# Designing an antibody Fv against TraB

The target is the bacterial conjugal transfer protein TraB.

Target sequence: MASSIDEQILRASKEIVVKFIESGRLSPTTFPETFKTIYNAVEETVKGESSAAQENNPQKNEADSCT

Starting Fv, with each chain numbered sequentially: VH: QVQLQESGPGLVQPSQSLSITCTVSGFELADSNLHWVRQSPGKGLEWLGVIDFLSPTAYNAAFISRLSISKDNSKSQVFFKMNSLQTNDTAIYFCVRLNFGSDREHYWGQGTLVTVSA VL: DVLMTQTPLSLPVSLGDQASISCRSSQTALPFFDFNVLEWYLQKPGQSPKLLIYKVSERASGVPDRFSGSGSGTDFTLKISRVEAADLGVYYCFQETESGPTFGGGTKLEIK

Folding the sequences together gives this model.
Amino acid sequence: MASSIDEQILRASKEIVVKFIESGRLSPTTFPETFKTIYNAVEETVKGESSAAQENNPQKNEADSCT
Amino acid sequence: QVQLQESGPGLVQPSQSLSITCTVSGFELADSNLHWVRQSPGKGLEWLGVIDFLSPTAYNAAFISRLSISKDNSKSQVFFKMNSLQTNDTAIYFCVRLNFGSDREHYWGQGTLVTVSA
Amino acid sequence: DVLMTQTPLSLPVSLGDQASISCRSSQTALPFFDFNVLEWYLQKPGQSPKLLIYKVSERASGVPDRFSGSGSGTDFTLKISRVEAADLGVYYCFQETESGPTFGGGTKLEIK
């Protein structure tokens, strides 16, 4: 089930993808793979950087991946 | 000035491979999708495949087993390779930039004729 | 797979006549994205196709207002209100679909 922050990440990712389609950067036909790449980049920006700053040194720690 | 220029072999024998290079100028390939389309008397315009700006590709299902598209952003080149050509693959091959949400940045190459004949 | 059917295949007209070209797809485009990507192209002899209409009804830059596109769902129409000699060529509809872009079979506009 999606959290409020997950819903915001999805909406931001959709807006980015639509603009990339409208600007000729990507085709809707490559959507599934490219959308995952964009979604993950947005999610990492919001959660990964925040998680690294709050919980761990940004060095080679696997603690963030064990949630 | 925007330009897409296809460079291909002209004549290919049956069962051989086709390689076409599309060289682009006037826009950044790294910020663009690029499509391949062919045109033949029997089938009109056929879409073949696309490479998007992050390099994922997608192909027409009828061609996926014998077609690959790749690129080199530093050279502003997109590469088209199709294997196992037959005579019904004779067509004009275009590289094309499409932008479905705008009238801007729709660019077609001049096309290159590829004839498949023994 | 999505089929795009254009009618008529050949359309002879006199200069100044209205022309109408139909494009029908076997299924709706890209339901996930909730937008129309239907386009119309004109290809003149010896040239690459040129964009006339995008997003169903939007004229591309430099296209005269005697060209108009309409339609929704699976049925689309291109109209030319007063055909000129410069309008000769083959018209294609083009749509993004879940299985990739698809072209219609073309309509040859011919002057009598």
């Amino acid at each position: 089930m999606a959290s409020s922050i997950d819903e915001q990440i999805l909406r931001a990712s959709k807006e980015i993808v639509v603009k990339f389609i409208e600007s000729g950067r990507l085709s809707p036909t490559t959507f599934p793979e490219t959308f995952k790449t964009i979604y993950n980049a947005v999610e990492e920006t919001v959660k990964g950087e925040s998680s690294a700053a709050q919980e761990n040194n940004p060095q080679k720690n696997e603690a963030d991946s064990c949630t | 000035q925007v330009q897409l220029q296809e460079s291909g072999p002209g004549l290919v024998q049956p069962s051989q491979s086709l390689s076409i290079t599309c060289t682009v100028s006037g826009f950044e390939l790294a910020d663009s999708n690029l499509h391949w389309v062919r045109q033949s008397p029997g089938k009109g315009l056929e879409w073949l495949g696309v490479i998007d700006f992050l390099s994922p590709t997608a192909y027409n299902a009828a061609f996926i087993s014998r077609l690959s598209i790749s690129k080199d952003n530093s050279k502003s080149q997109v590469f088209f390779k199709m294997n196992s050509l037959q005579t019904n693959d004779t067509a004009i091959y275009f590289c094309v930039r499409l932008n479905f949400g705008s009238d801007r940045e729709h660019y077609w190459g001049q096309g290159t004729l590829v004839t498949v004949s023994a | 797979d999505v089929l795009m059917t254009q009618t008529p295949l050949s359309l002879p007209v006199s200069l100044g006549d209205q022309a109408s070209i139909s494009c029908r797809s076997s299924q709706t485009a890209l339901p996930f994205f909730d937008f129309n990507v239907l386009e119309w192209y004109l290809q003149k002899p010896g040239q690459s196709p040129k964009l006339l209409i995008y997003k169903v009804s939007e004229r591309a830059s430099g296209v005269p207002d005697r060209f108009s596109g309409s339609g929704s769902g699976t049925d689309f129409t291109l109209k030319i209100s007063r055909v000129e000699a410069a309008d000769l060529g083959v018209y294609y509809c083009f749509q993004e679909t879940e299985s990739g872009p698809t072209f219609g079979g073309g309509t040859k506009l011919e002057i009598k």

Every structure and every effect on binding described here is predicted by computation rather than measured.

## Trial 1: heavy N33Q

What happens when heavy Asn33, in CDR-H1, is lengthened to glutamine?

Result: Computed binding is essentially unchanged. The Fv has no reliable placement on the target with either amide, so there are no contacts to interpret. The starting design remains the best design so far.

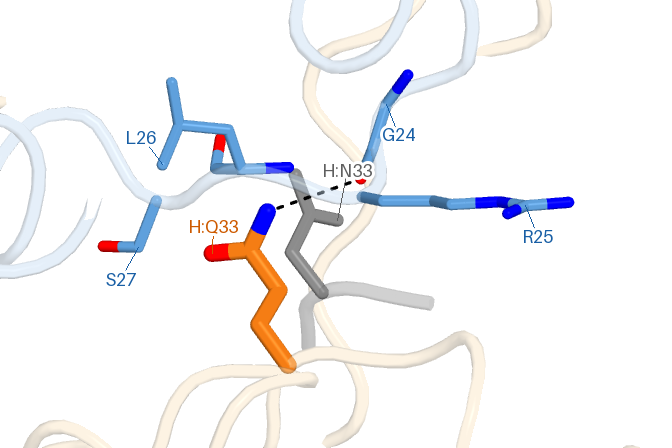
Heavy N33Q near target Gly24, Arg25, Leu26 and Ser27, with the old side chain in gray, the new one in orange and target residues in blue. These views use one predicted model apiece and draw its polar contacts as dashes; only those that persist from model to model count as bonds in the text.

## Trial 2: light E98P

Does it matter if light Glu98, in CDR-L3, becomes a rigid, uncharged proline?

Result: The swap is computed to be about neutral and is not kept. How the two proteins meet is still uncertain, so this says little about what the position prefers.

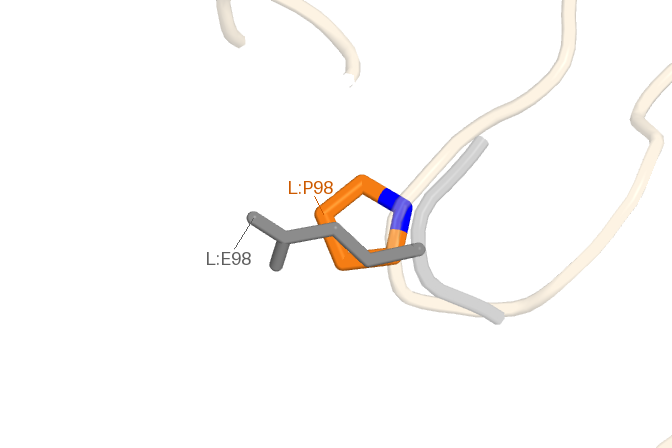
Light E98P, with no target residue close enough to draw.

## Trial 3: heavy P56S + G101N

What comes of putting polar side chains into both CDR-H2 and CDR-H3?

Result: The pair is predicted to strengthen binding, and both swaps are carried forward. The Fv now takes up a defined position. Heavy Ser56 hydrogen-bonds to target Thr34, while heavy Asn101 rests against target Glu22 and hydrogen-bonds to its backbone. Neither proline nor glycine has a side chain capable of such bonds, but this trial cannot divide the credit between the swaps.

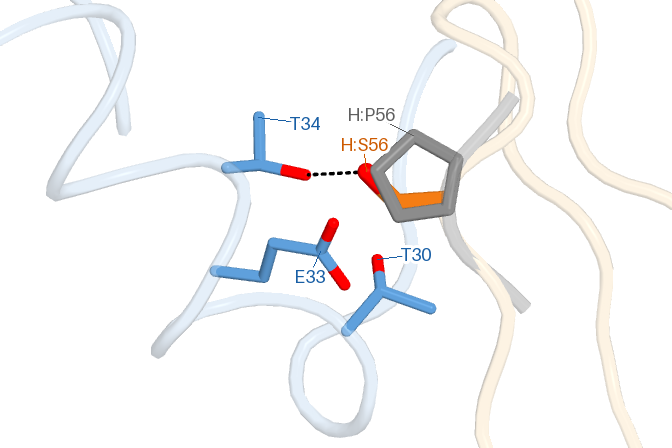
Heavy P56S with target Thr30, Glu33 and Thr34.

## Trial 4: heavy S32E + S56P

Suppose CDR-H1 gains a glutamate and position 56 returns to proline. Which way does the prediction move?

Result: Computed binding stays about level, and neither swap is kept. Heavy Ser32 only grazes target Gly24 and Arg25, and Glu32 grazes Arg25 without forming a salt bridge. Heavy Pro56 lies against target Glu33 and Thr34 but lacks the serine's hydrogen bond.

Nearby, heavy Asn33 trades its bonds with target Gly24 for one to the Arg25 backbone, and heavy Asp31 also bonds to Arg25. These new contacts may offset the losses.

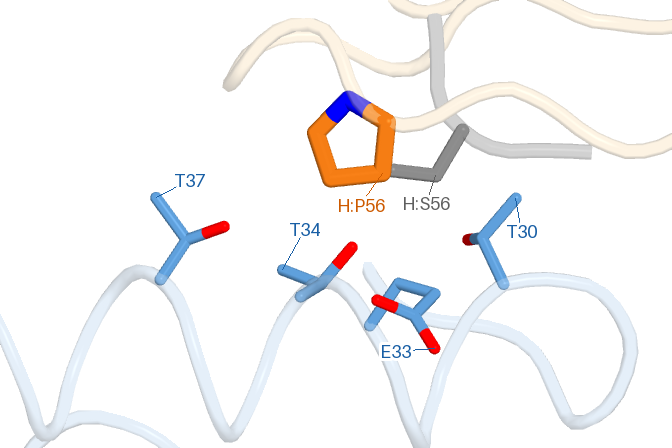
Heavy S56P with target Thr30, Glu33, Thr34 and Thr37.

## Trial 5: light P101A

How does the design respond when light Pro101, in CDR-L3, becomes alanine?

Result: Computed binding goes up, and Ala101 joins the best design so far. Both residues merely brush target Thr29, so the local contact does not explain it. Elsewhere, heavy Asn33 gains a hydrogen bond to the target Leu26 backbone and heavy Ser56 settles against target Glu33, while light Phe35 leaves target Val18. Removing the proline ring may let the Fv seat itself differently.

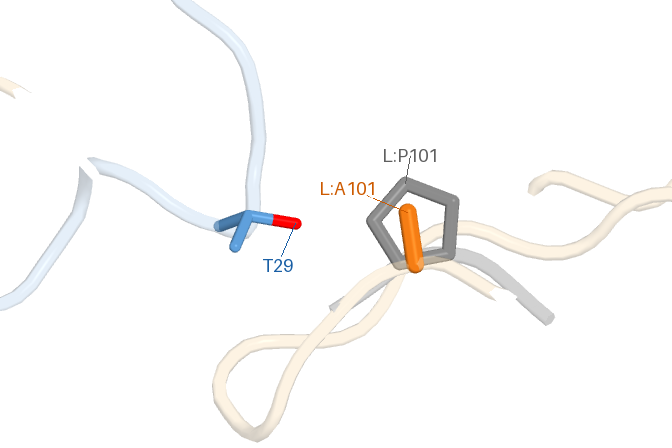
Light P101A with target Thr29.

## Trial 6: heavy N99D

Asparagine and aspartate have nearly the same shape. Are they interchangeable at heavy position 99, in CDR-H3?

Result: The swap brings a predicted loss and is dropped. Heavy Asn99 sits against target Gly24, whereas Asp99 hardly reaches it. Heavy Asn33 also loses its bonds to the target Gly24 and Leu26 backbone, though it gains one to Arg25 and heavy Leu54 finds target Thr34 and Ile38. A negative charge is probably ill suited to the backbone carbonyls of this target loop.

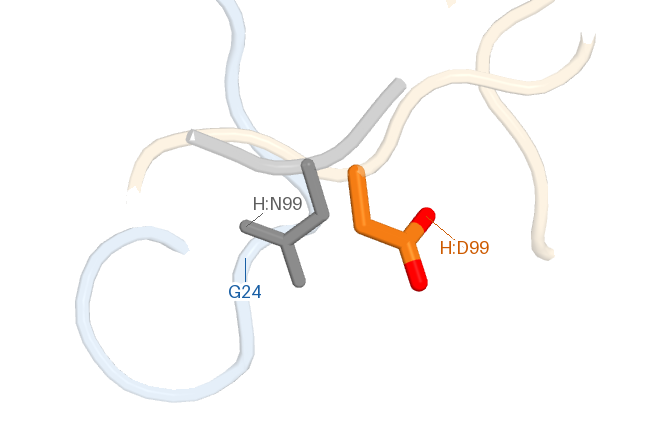
Heavy N99D with target Gly24, the old binder laid onto the new pose.

## Trial 7: heavy H35D

What does an aspartate do in place of heavy His35, at the end of CDR-H1?

Result: The modelled interface deteriorates, so His35 stays. The histidine has only a faint contact with target Ser27, and the aspartate has no lasting contact at all. Neighboring heavy Asn33 loses hydrogen bonds to the backbone of target Gly24 and Leu26, which suggests that His35 helps hold the surrounding residues in place.

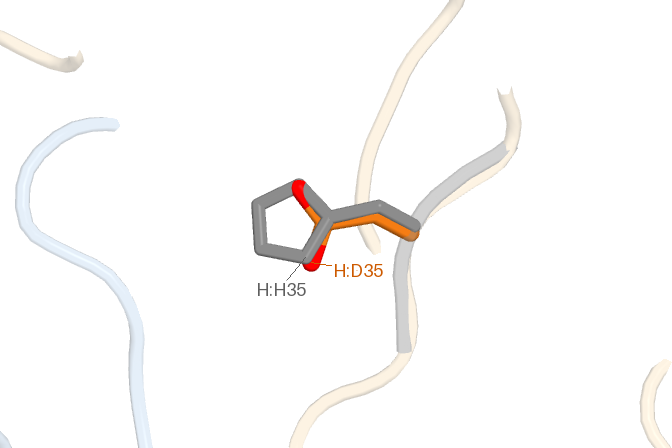
Heavy H35D, the old binder laid onto the new pose, with no target residue close enough to draw.

## Trial 8: heavy N33Q

What does glutamine at heavy position 33 do on the present background?

Result: This time it is computed to be favorable, and it is kept. Like Asn33, Gln33 hydrogen-bonds to the backbone of target Gly24 and Leu26 and lies against Leu26, but it also reaches Ser27. Heavy Leu54 gains contact with target Ile38.

There are costs: the backbone-to-backbone bond from position 33 to target Gly24 goes, as do heavy Arg97's bond to Gly24 and heavy Trp47's contact with target Thr29. The longer amide seems to fit this loop better overall, a preference that did not show while the Fv's placement was unsettled.

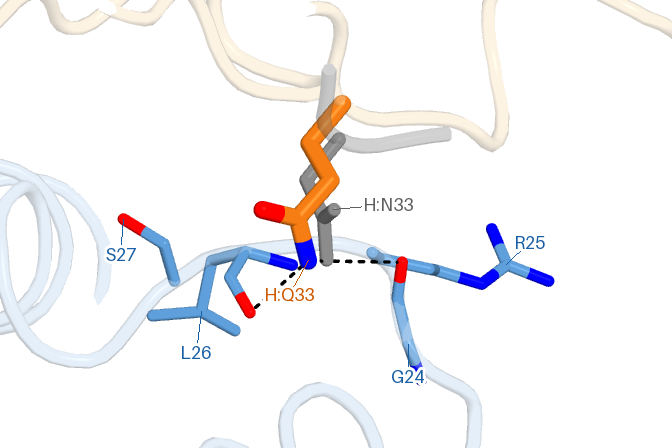
Heavy N33Q with target Gly24, Arg25, Leu26 and Ser27.

## Trial 9: heavy H35K + T57N

How does a lysine at position 35 fare together with an asparagine at position 57, in CDR-H2?

Result: Computed binding goes down, and both swaps are discarded. Heavy Lys35 loses the histidine's light touch on target Ser27. Heavy Thr57 hydrogen-bonds through its backbone to target Glu33, but Asn57 only skims Thr30 and Glu33.

The salt bridge between heavy Asp31 and target Arg25 also breaks, and light Phe33 slides from target Ile21 to Lys14 and Val17. Either swap could be responsible.

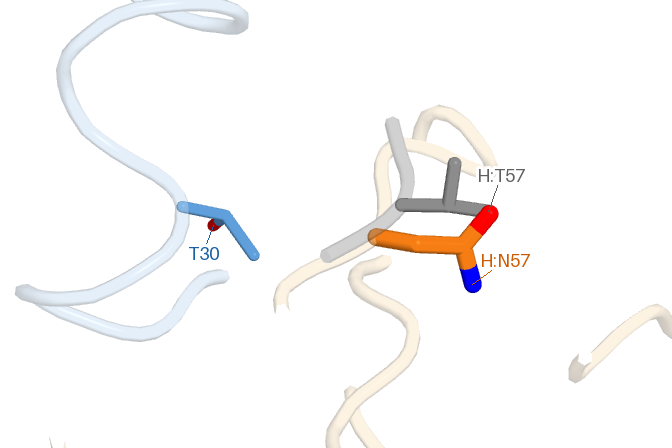
Heavy T57N with target Thr30.

## Trial 10: light E96F

What if light Glu96, in CDR-L3, exchanges its carboxylate for an aromatic ring?

Result: The predicted loss is large, and Glu96 is retained. The glutamate hydrogen-bonds to target Ser27 and Thr29 and lies against Pro28 between them. Phenylalanine cannot make those bonds and is left only brushing Ser27 and Pro28. New bonds from heavy Asn99 to target Ser23 and from light Gly100 to target Thr29 do not compensate. This hydroxyl-bearing patch appears to need a hydrogen-bond acceptor.

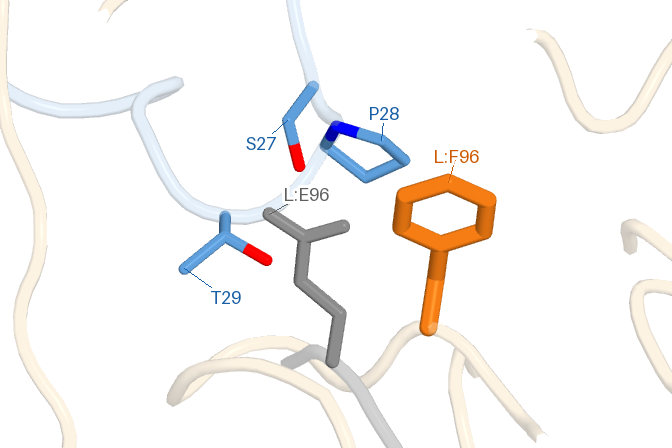
Light E96F with target Ser27, Pro28 and Thr29.

## Trial 11: heavy F100Y

What is the effect of adding a hydroxyl to the ring of heavy Phe100, in CDR-H3?

Result: The swap is predicted to weaken binding and is set aside. Tyr100 keeps the phenylalanine's contacts with target Ile21 and Pro28 and adds Ser27, but its hydroxyl gains no hydrogen bond to the target. Heavy Gln33 exchanges its side-chain bonds to target Gly24 and Leu26 for a backbone bond to Gly24, and heavy Leu54 leaves target Ile38. The hydroxyl may crowd the loop that Gln33 holds.

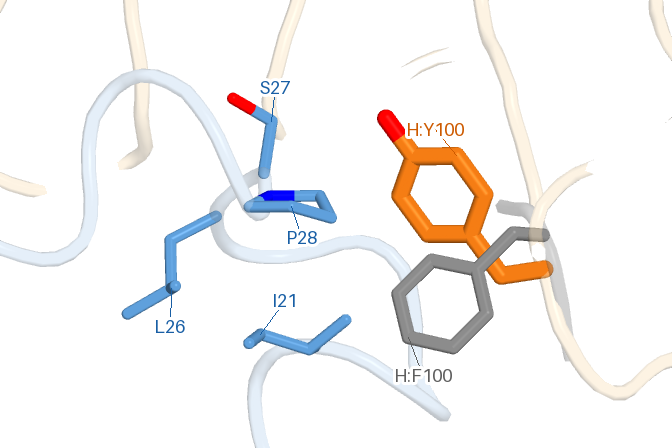
Heavy F100Y with target Ile21, Leu26, Ser27 and Pro28, the old binder laid onto the new pose.

## Trial 12: light E98P

How does proline at light position 98 behave with the other retained swaps in place?

Result: The modelled interface improves, and Pro98 is carried forward. Light Glu98 makes only glancing contact with target Pro28, Thr29 and Phe31. The proline rests against target Pro32, and heavy framework residue Trp47 regains target Thr29. A compact nonpolar ring plausibly suits this largely nonpolar surface better than a flexible, charged side chain.

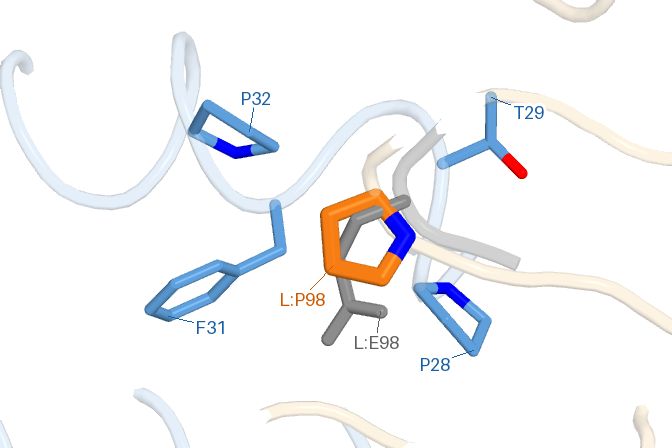
Light E98P with target Pro28, Thr29, Phe31 and Pro32.

## Trial 13: heavy F53S + E105T

What follows when Phe53 in CDR-H2 and Glu105 in CDR-H3 both become small hydroxyl residues?

Result: Together they are computed to be unfavorable, and neither is kept. Heavy Phe53 covers target Phe20, Arg25 and Leu26. Ser53 keeps the backbone bond to Arg25 and adds a side-chain bond there, but leaves Phe20 and Leu26, and heavy Gln33 loses its packing against Leu26 too.

Heavy Thr105 gives up only marginal contacts with target Ser23 and Gly24. Lost hydrophobic cover is the likelier cause, though neither swap is tested alone.

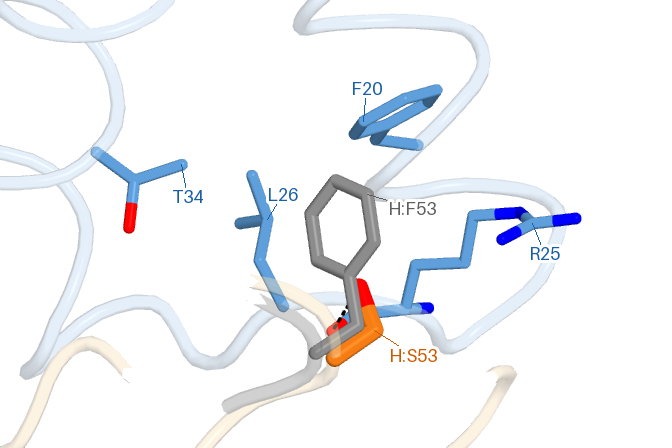
Heavy F53S with target Phe20, Arg25, Leu26 and Thr34.

## Trial 14: heavy S56P

What happens when heavy position 56 returns to proline with no accompanying swap?

Result: Computed binding goes down sharply, so Ser56 stays. Proline still lies against target Glu33 and Thr34, but the hydrogen bond to Thr34 disappears, and heavy Val50 loses target Thr30. The serine's hydroxyl or its freer backbone probably helps seat CDR-H2 on this helix. The same swap was part of a neutral pair in trial 4, so its cost seems to depend on the surrounding sequence.

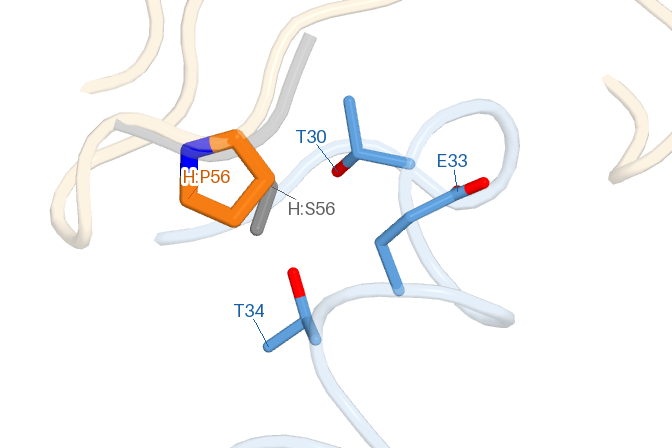
Heavy S56P with target Thr30, Glu33 and Thr34.

## Trial 15: heavy E105P + light F33L

What does a proline in CDR-H3 do alongside a smaller hydrophobic residue in CDR-L1?

Result: The pair is predicted to weaken binding greatly and is dropped. Light Phe33 spans target Val18, Ile21 and Phe31, while Leu33 reaches only Phe31. Heavy Pro105 loses the glutamate's faint contacts with target Ser23 and Gly24. Heavy Asn99 also leaves Gly24, although heavy Arg104 gains a bond to the Ser23 backbone. Reduced hydrophobic cover, a reshaped CDR-H3 or both could account for the loss.

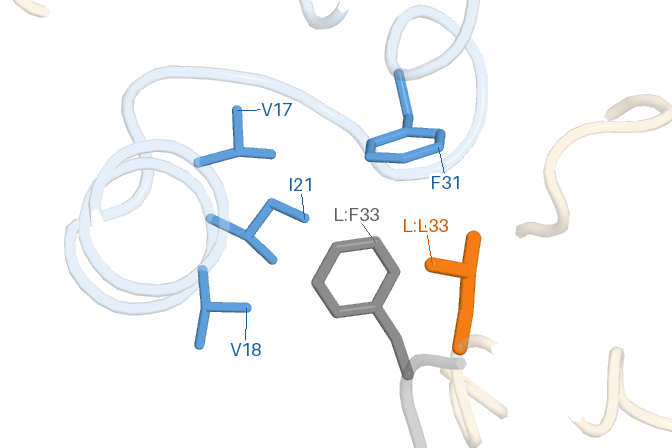
Light F33L with target Val17, Val18, Ile21 and Phe31.

## What TraB wants from a binder

The best design overall comes from trial 12 and carries heavy N33Q + P56S + G101N and light E98P + P101A. Its computed binding is far better than that of the start, and its interface is confidently predicted.

Final sequences: VH: QVQLQESGPGLVQPSQSLSITCTVSGFELADSQLHWVRQSPGKGLEWLGVIDFLSSTAYNAAFISRLSISKDNSKSQVFFKMNSLQTNDTAIYFCVRLNFNSDREHYWGQGTLVTVSA VL: DVLMTQTPLSLPVSLGDQASISCRSSQTALPFFDFNVLEWYLQKPGQSPKLLIYKVSERASGVPDRFSGSGSGTDFTLKISRVEAADLGVYYCFQETPSGATFGGGTKLEIK

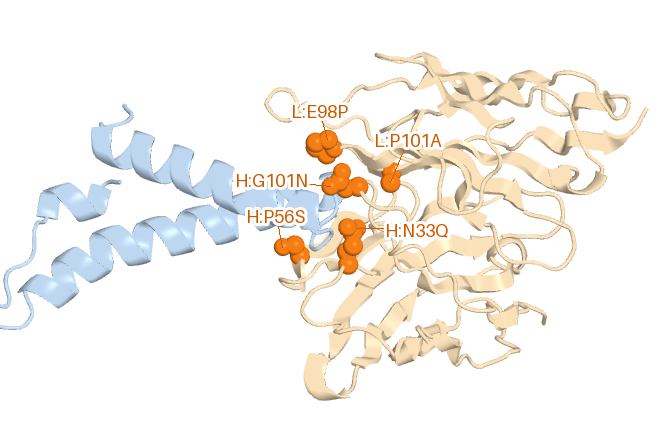
The whole final complex, with the target in pale blue, the binder in pale orange and side chains that differ from the start as orange spheres.

Along the target loop from Gly24 to Ser27, the predictions favor neutral amides: heavy Gln33 bonding to the backbone and heavy Asn99 resting on Gly24. Heavy Asn101 bonds to the nearby target Glu22 backbone, and heavy Asp31 pairs with target Arg25.

For the target's hydroxyls, they favor hydrogen-bonding partners, especially light Glu96 at Ser27 and heavy Ser56 at Thr34. Heavy Asp52 also bonds to target Thr30 and Thr34.

On the nonpolar surfaces, they favor rings: heavy Phe100 on target Ile21 and Pro28, and light Pro98 on target Pro32. Heavy Phe53 covers target Phe20 and Leu26, and light Phe33 covers target Val18, Ile21 and Phe31, though these two were only changed in paired swaps. Away from close contact, the predictions prefer histidine at heavy 35 and alanine over proline at light 101.

The swaps they disfavor are aspartate at heavy 35 or 99, tyrosine at heavy 100, phenylalanine at light 96 and, in the developed interface, proline at heavy 56. Shrinking heavy Phe53 or light Phe33 also looks risky.